The site on the Bacteroidota acyl-coenzyme A thioesterase PaaI posed a problem of mixed chemistry. Its strands and loops set a few hydrophobic side chains among many acidic and basic ones, so a nanobody had to cover greasy surface without leaving buried charges unpartnered. All structures here were computed, and each verdict reflects a predicted interface rather than a measured affinity.

Target: MIVENHIQKDEFAKLIGIEILEAYNGYAKMRMPITKNHLNGLGSVQGGALFTLADYTMGAASNSMGGECVTLNAQIDYFRGKSEGVLISIAKPVKQGKTIILYDVEVRMEDTDQLIAVFRGTAFRKR

Starting nanobody: DVQLQASGGGSVQAGGSLRLSCVASQNIYDDDVMGWYRQVPGSQRERVALIFLDKTRYAGSVEGRFTISRDNAKNSIYLQMNNLKPEDSAVYYCRADIGRAYWGQGTQVTVSS

The predicted pose of the binder on its target:
């Protein structure tokens, strides 16, 4: 189930090939096949692409509950470089207040379930 | 295949301590992501602690009370759980990312009031 809202109009997410699989009730799941356009100079997925994937997943999750949510802050830890395969990104709320929602996002390989990155972020509900 | 054997669960009173152990069937290295997760029936597994290189991360609900550690010479990770609360009751699973994800079978922790 994918709640329809402004998150589907994100042109940067489209540019890097992020696919929305689920986005509802504060939860989201994304898929991003790795392409050459994601790779850094060492041949691994660029850290910024991983951050964008995780951040967009939180954005879809937070905005799936109505209102307009933006990222207030986030941090990411990168564990593994990959040059091919498909990434899965899943956001779930850790703590939910009226204006502030804390999220964990995990980025994993679709085939092996190997953990590639973990992201902790704060979504801010503007309205 | 990597096998992970978790142990050390049990029943304790609130405020008590337990130490979980997880032994891997092959060598582990500092750049292997290792961690502990927990699950109560009807819920998704929740990440409790991770260790990677010299960095550790904890769920907010356990920070300051739980400590993850690693002993590569024994192919083991540990979770020291202090000041336990009833809400810490769960099945605890170790997990290792060694080329792919591997899970242990879990060990039950029960904390009574």
């Amino acid at each position: 189930m994918i709640v329809e809202n402004h998150i589907q109009k994100d042109e940067f997410a489209k540019l890097i090939g992020i696919e929305i699989l689920e986005a509802y009730n504060g939860y989201a799941k994304m898929r991003m096949p790795i392409t050459k356009n994601h790779l850094n100079g060492l041949g691994s997925v660029q850290g910024g692409a991983l951050f964008t994937l995780a951040d967009y997943t939180m954005g879809a999750a937070s905005n799936s509950m109505g209102g307009e949510c933006v990222t207030l802050n986030a941090q990411i830890d990168y564990f593994r470089g990959k040059s091919e395969g498909v990434l899965i990104s899943i956001a779930k709320p850790v703590k939910q207040g009226k204006t502030i929602i804390l999220y964990d996002v995990e980025v994993r390989m679709e085939d092996t379930d190997q953990l590639i990155a973990v992201f902790r972020g704060t979504a801010f509900r503007k309205r | 295949d990597v096998q992970l054997q978790a142990s050390g669960g049990g029943s304790v009173q609130a405020g008590g301590s337990l130490r979980l152990s997880c032994v891997a069937s092959q060598n582990i290295y500092d750049d292997d992501v290792m961690g502990w997760y927990r699950q109560v029936p009807g819920s998704q597994r929740e990440r409790v602690a991770l260790i990677f290189l010299d960095k550790t991360r904890y769920a907010g609900s356990v920070e300051g009370r739980f400590t993850i550690s690693r002993d590569n010479a024994k192919n083991s990770i540990y979770l020291q759980m202090n000041n336990l609360k009833p809400e810490d009751s769960a099945v605890y699973y170790c997990r290792a990312d060694i080329g792919r994800a591997y899970w242990g079978q879990g060990t039950q922790v029960t904390v009574s009031s």

Numbering is sequential along each chain, with no antibody scheme. Residues belong to the nanobody unless identified as the target's.

## Mutant 1: positions 95 and 99

This mutant carried tryptophan in place of Arg95 and phenylalanine in place of Gly99, both in CDR3. Arg95 had formed a salt bridge and hydrogen bond with target Asp113 while sitting near target Arg108; Gly99 had grazed target Thr112 and Gln114. The pair was predicted to diminish binding and was dropped. No reliable pose emerged, perhaps because one or both rings lacked room.

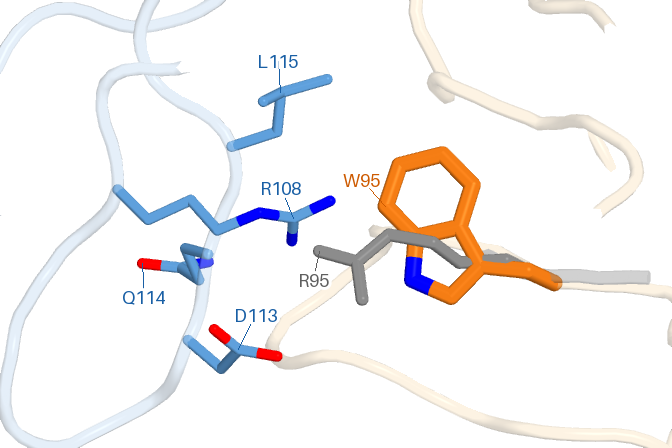
Tryptophan (orange) in place of Arg95 (gray), with target Arg108 and Asp113 (blue). Each close-up shows one of several predicted models, with close polar atoms joined by dashes; the text follows the consensus of the predictions, so the two can differ.

## Mutant 2: positions 31 and 95

Serine stood in place of Asp31 in CDR1, whose backbone had bonded to target Arg80, and histidine in place of Arg95, the partner of target Asp113. This was a better predicted binder and became the parent sequence. Ser31 kept the backbone bond, while His95 traded the salt bridge for a hydrogen bond to target Arg108. Relief of repulsion between two arginines was a plausible cause, though the serine may have contributed.

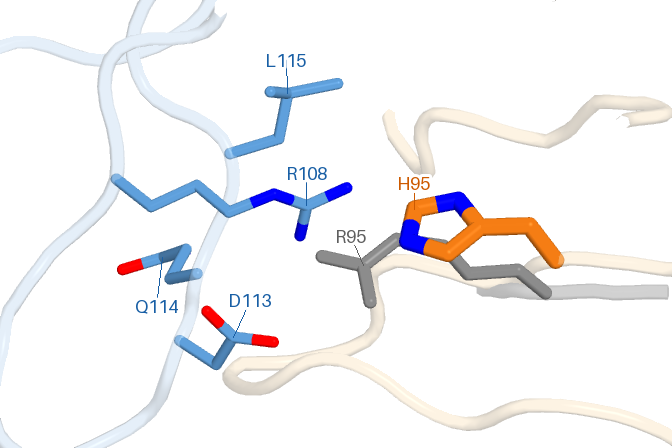
Histidine in place of Arg95, with target Arg108 and Asp113.

## Mutant 3: positions 98 and 99

CDR3 received leucine in place of Ile98, which had no stable contact, and glutamine in place of Gly99, which had brushed target Thr112 and Gln114. The substitutions were expected to enhance affinity, and both were kept. Both backbones now bonded to target Gln114, and that of Leu98 also to target Arg80, while Ser31 lost its bond and Phe52 met target Asp77. Because the new bonds used main-chain atoms, the benefit probably involved how the loop sat.

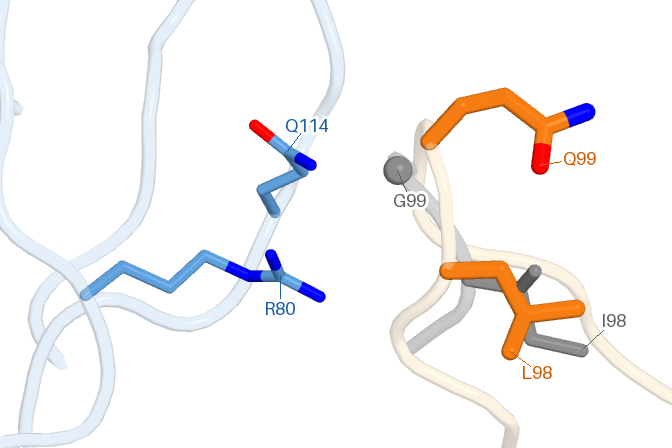
Leucine in place of Ile98 and glutamine in place of Gly99, with target Arg80 and Gln114.

## Mutant 4: positions 33 and 57

Here isoleucine went in place of Val33, a CDR1 residue resting on target Phe79, and serine in place of Arg57, a CDR2 residue paired with target Asp77. The result was a poorer predicted binder, so the parent sequence stayed. Ile33 added contact with target Arg80, and Asp97 paired with target Arg108, but Ser57 hardly reached the surface and Arg47, Leu50 and Phe52 each lost some packing. Those losses and the missing Arg57 salt bridge apparently outweighed the gains.

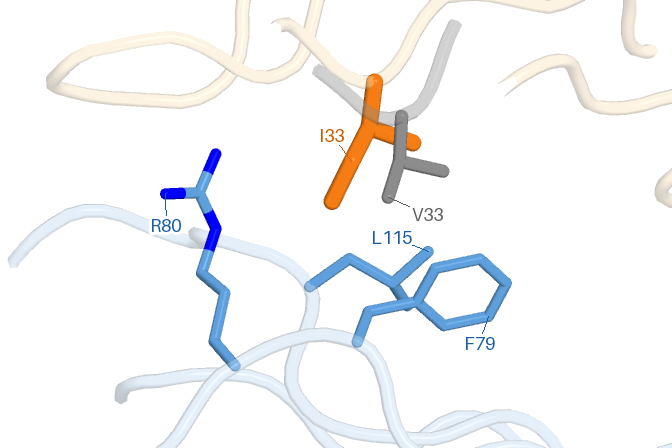
Isoleucine in place of Val33, with target Phe79 and Arg80.

## Mutant 5: positions 53 and 57

CDR2 took glutamate in place of Leu53, which had no lasting contact, and isoleucine in place of Arg57, the partner of target Asp77. Together they were predicted to boost binding and were carried forward. Glu53 stayed unengaged, while Ile57 lay against target Asp77 and Phe79; Gln44 and Phe52 lost some packing. Hydrophobic cover beside the target's phenylalanine may have been worth more than a salt bridge, especially with Lys55 available to pair with the same aspartate.

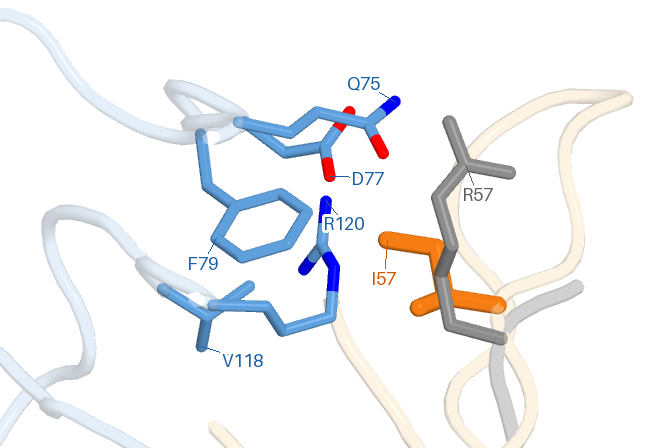
Isoleucine in place of Arg57, with target Asp77, Phe79 and Arg120.

## Mutant 6: positions 97 and 101

The substitutions were valine in place of Asp97 and proline in place of Ala101, both in CDR3. Asp97 had held target Arg80 through a salt bridge and backbone bond, bonded to the backbone of target Leu115, and touched target Gln114. Ala101 had paired backbones with target Thr112. Affinity was expected to be greatly reduced, and neither was kept. No dependable complex was found. Valine lacks a carboxylate and proline a backbone NH, so either could have disrupted this network.

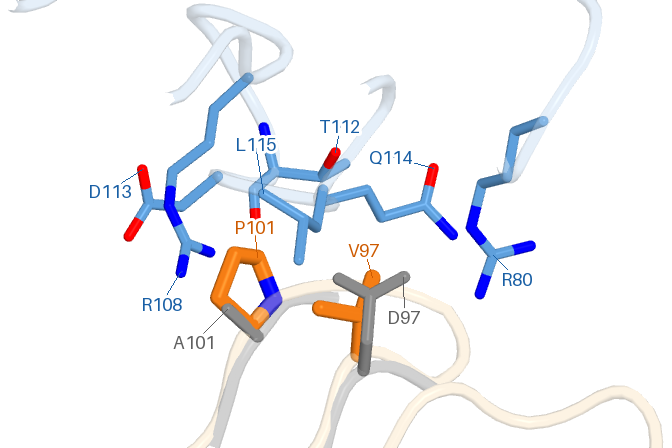
Valine in place of Asp97 and proline in place of Ala101, overlaid on the parent's pose beside target Arg80, Thr112 and Leu115.

## Mutant 7: positions 52 and 98

Tyrosine came in place of Phe52, which had leaned on target Phe79 from CDR2, and isoleucine in place of Leu98, whose backbone had bonded to target Arg80 and Gln114. The mutant was predicted to diminish binding and was set aside. Those contacts survived, and Tyr52 added a bond to the backbone of target Phe79, but Gln99 lost its bond to target Gln114. Isoleucine branches close to the main chain and may have shifted its neighbour, although the tyrosine could share the blame.

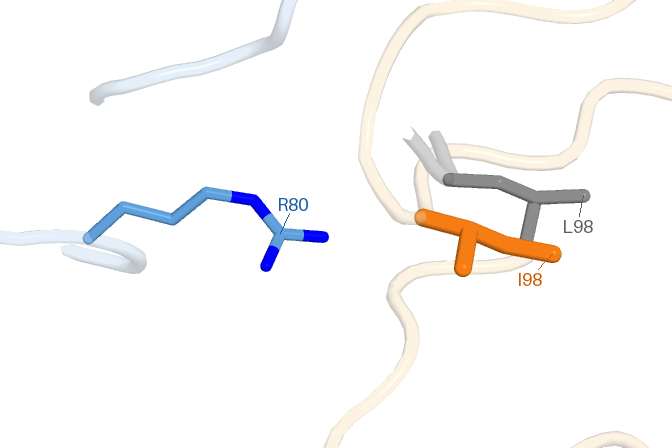
Isoleucine in place of Leu98, with target Arg80.

## Mutant 8: positions 58 and 95

This mutant had valine in place of Tyr58, a CDR2 residue without steady contacts, and tyrosine in place of His95, which by then only skimmed target Arg108. It was expected to enhance affinity and became the parent sequence. Tyr95 both packed against and hydrogen-bonded to that arginine, and Ile57 reached target Arg120. An aromatic ring with a hydroxyl suits a flat guanidinium group, which likely helped. Val58 made no stable contact but could have acted indirectly.

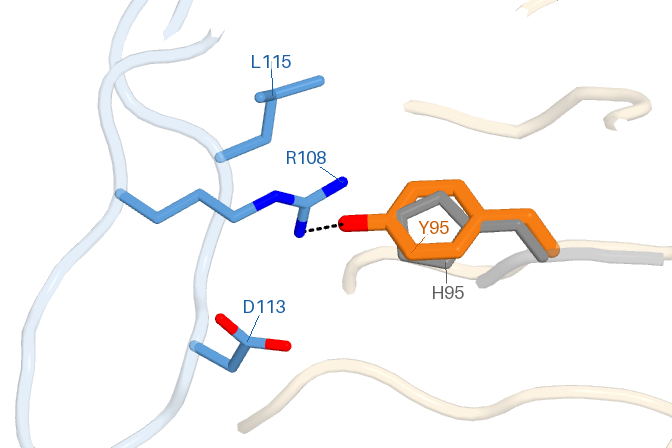
Tyrosine in place of His95, with target Arg108, Asp113 and Leu115.

## Mutant 9: positions 95 and 97

Leucine in place of Tyr95 altered the partner of target Arg108, and glycine in place of Asp97 altered that of target Arg80 and Leu115. A far poorer predicted binder resulted and was discarded. Its pose was uncertain. Neither replacement offers side-chain hydrogen bonds, and glycine may also have loosened the loop.

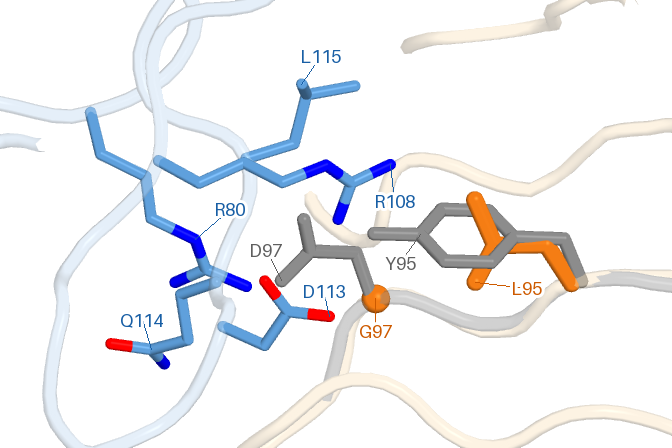
Leucine in place of Tyr95 and glycine in place of Asp97, overlaid on the parent's pose beside target Arg80 and Arg108.

## Mutant 10: positions 98 and 100

Phenylalanine went in place of Leu98, which had bonded to target Arg80 and Gln114, and leucine in place of Arg100, which had rested on target Thr112. These CDR3 substitutions were predicted to diminish binding sharply and were dropped. The nanobody could not be placed reliably, and the earlier contacts did not explain so large a loss.

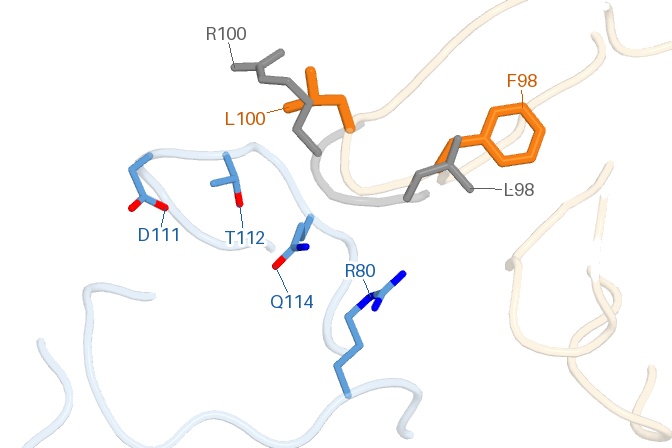
Phenylalanine in place of Leu98 and leucine in place of Arg100, with target Arg80, Thr112 and Gln114.

## Mutant 11: positions 33 and 97

Proline stood in place of Val33, the neighbour of target Phe79, and glutamate in place of Asp97, which had linked target Arg80 and Leu115. The pair was expected to reduce affinity greatly, leaving the parent sequence unchanged. No clear pose remained. Glutamate preserves charge but may have been too long for the network, or proline may have distorted CDR1.

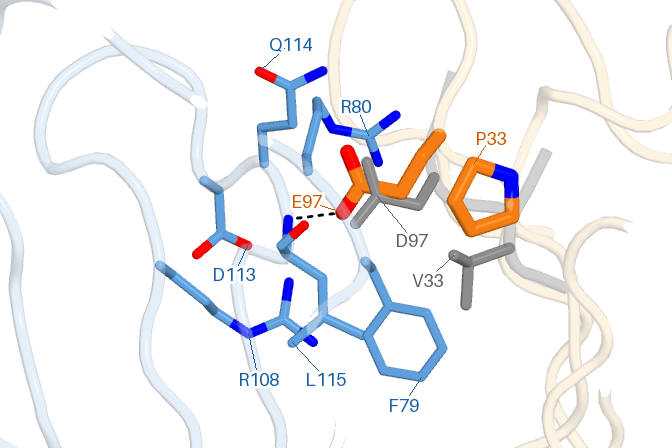
Proline in place of Val33 and glutamate in place of Asp97, with target Phe79, Arg80 and Leu115.

## Mutant 12: positions 52 and 101

Asparagine came in place of Phe52, which had touched target Phe79, and phenylalanine in place of Ala101, which had lain against target Thr112 and Asp113. This was a much poorer predicted binder and was not kept. With its pose unresolved, lost aromatic packing and crowding of the backbone pairing were both possible causes.

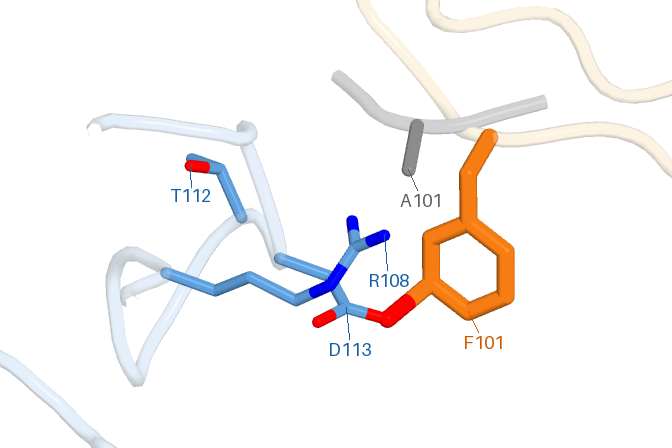
Phenylalanine in place of Ala101, with target Arg108, Thr112 and Asp113.

## Mutant 13: positions 95 and 97

The mutant combined arginine in place of Tyr95 with threonine in place of Asp97, changing the respective partners of target Arg108 and Arg80. It was predicted to diminish binding severely and was rejected. No trustworthy complex emerged. It probably restored repulsion at the first arginine while removing attraction at the second.

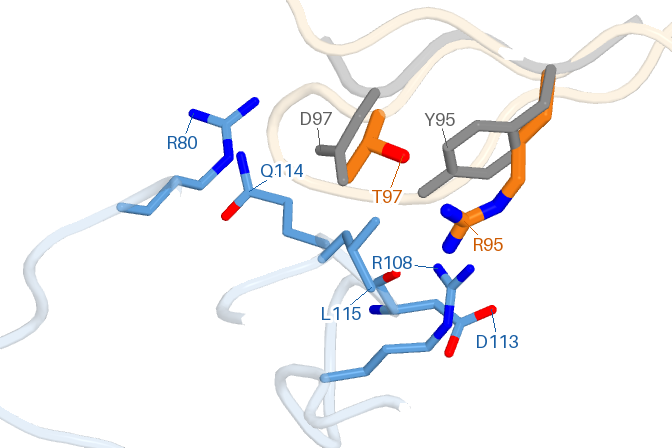
Arginine in place of Tyr95 and threonine in place of Asp97, overlaid on the parent's pose beside target Arg80 and Arg108.

## Mutant 14: positions 52 and 57

CDR2 received leucine in place of Phe52 and glutamine in place of Ile57. Both old residues had touched target Phe79, and Ile57 also target Asp77 and Arg120. The substitutions were expected to reduce affinity, and neither was retained. Leu52 still met target Phe79, but Gln57 merely grazed target Asp77, Val118 and Arg120, suggesting that thinner hydrophobic cover was the cost.

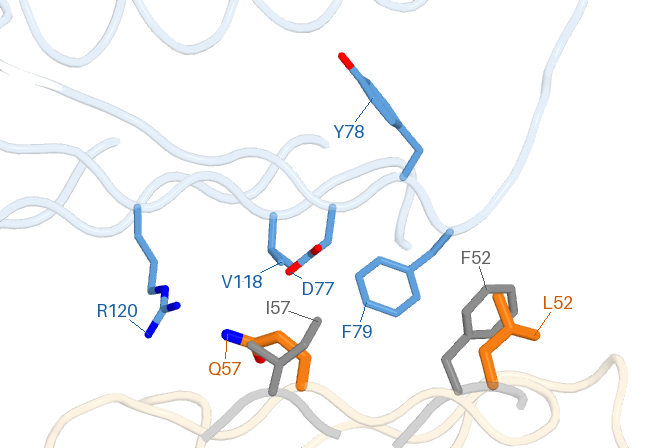
Leucine in place of Phe52 and glutamine in place of Ile57, with target Asp77, Phe79 and Arg120.

## Mutant 15: positions 33 and 50

Tryptophan went in place of both Val33 and Leu50. Each had contacted target Phe79, and Leu50, in CDR2, also target Val118. The mutant was a far poorer predicted binder and was dropped. It had no convincing pose, plausibly because two large rings overfilled a space that smaller side chains had fitted.

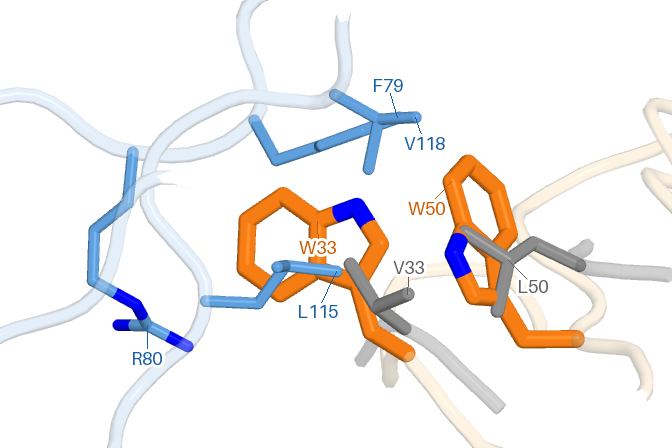
Tryptophan in place of Val33 and Leu50, with target Phe79 and Val118.

## Mutant 16: positions 57 and 95

Arginine returned in place of both Ile57, which had covered target Asp77, Phe79 and Arg120, and Tyr95, the partner of target Arg108. This was predicted to diminish binding greatly, and the parent sequence stood. Salt bridges to target Asp77 and Asp113 reappeared, but Arg95 again approached target Arg108, Lys55 lost its bridge to target Asp77, and Leu98 lost its bond to target Arg80. The restored ion pairs apparently could not repay the repulsion and lost contacts.

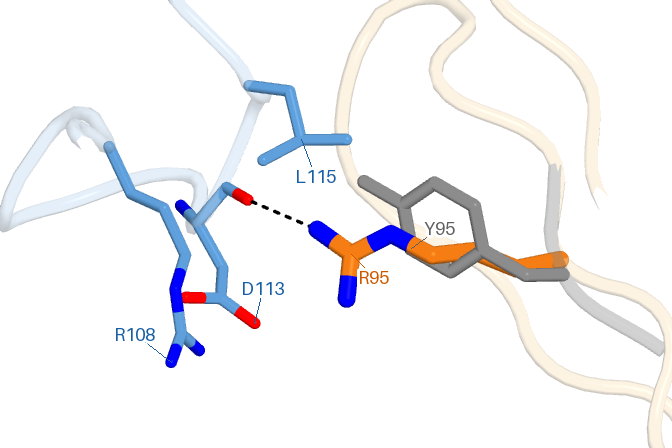
Arginine in place of Tyr95, with target Arg108 and Asp113.

## Mutant 17: positions 97 and 98

CDR3 took tyrosine in place of Asp97 and histidine in place of Leu98, both of which had engaged target Arg80 and Gln114. A large reduction in affinity was expected, and both were discarded. The binding mode was uncertain, but exchanging a compact carboxylate for a bulky neutral ring could have unseated the loop.

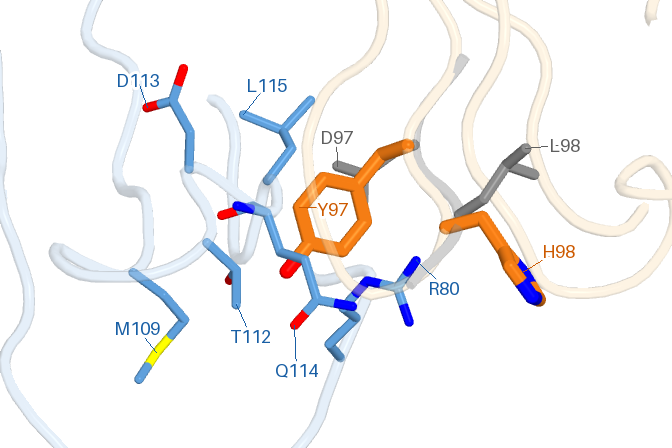
Tyrosine in place of Asp97 and histidine in place of Leu98, overlaid on the parent's pose beside target Arg80 and Gln114.

## Mutant 18: positions 33 and 57

Isoleucine in place of Val33 and lysine in place of Ile57 changed two neighbours of target Phe79. This much poorer predicted binder was not kept, and it had no reliable pose. Lysine may have sacrificed packing and repelled target Arg120. However, Ile33 and a positive residue at 57 had each allowed a pose before, so the explanation remained incomplete.

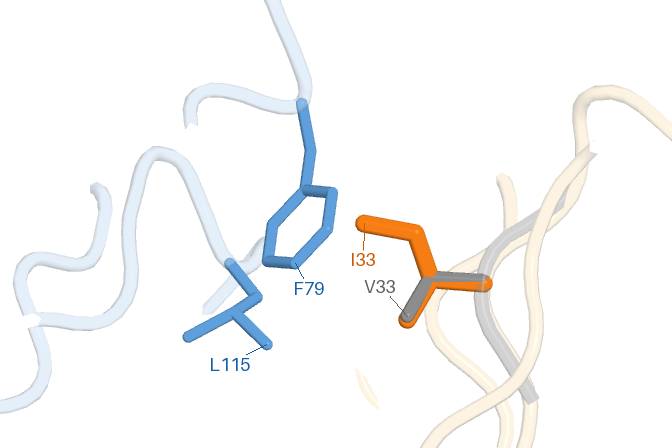
Isoleucine in place of Val33, overlaid on the parent's pose beside target Phe79 and Leu115.

## What the predictions favored

The best design was mutant 8, a far better predicted binder than the start, with a confidently modelled interface. It had acquired Ser31, Glu53, Ile57, Val58, Tyr95, Leu98 and Gln99.

Final nanobody: DVQLQASGGGSVQAGGSLRLSCVASQNIYDSDVMGWYRQVPGSQRERVALIFEDKTIVAGSVEGRFTISRDNAKNSIYLQMNNLKPEDSAVYYCYADLQRAYWGQGTQVTVSS

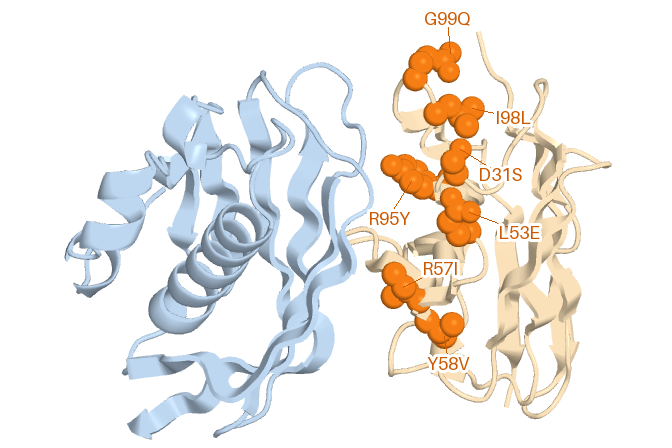
The final complex, with the target pale blue, the nanobody pale orange and side chains that differ from the start as orange spheres.

The predictions favored a fitted hydrophobic collar around target Phe79, made of Val33, Leu50, Phe52 and Ile57. Salt bridges flanked it, from Lys55 to target Asp77 and from framework Arg47 to target Asp104 and Glu106, though neither position was varied.

In CDR3, they favored a neutral, hydrogen-bonding aromatic at 95 against target Arg108, aspartate at 97 for target Arg80 and Leu115, and a backbone from Leu98 to Ala101 able to bond with target Arg80, Gln114 and Thr112.

Because substitutions came in pairs, individual preferences remained inferences. With that caution, the predictions argued against replacing Asp97, arginine at 95, polar or charged residues at 57, oversized side chains in the collar, and proline or bulk at 101.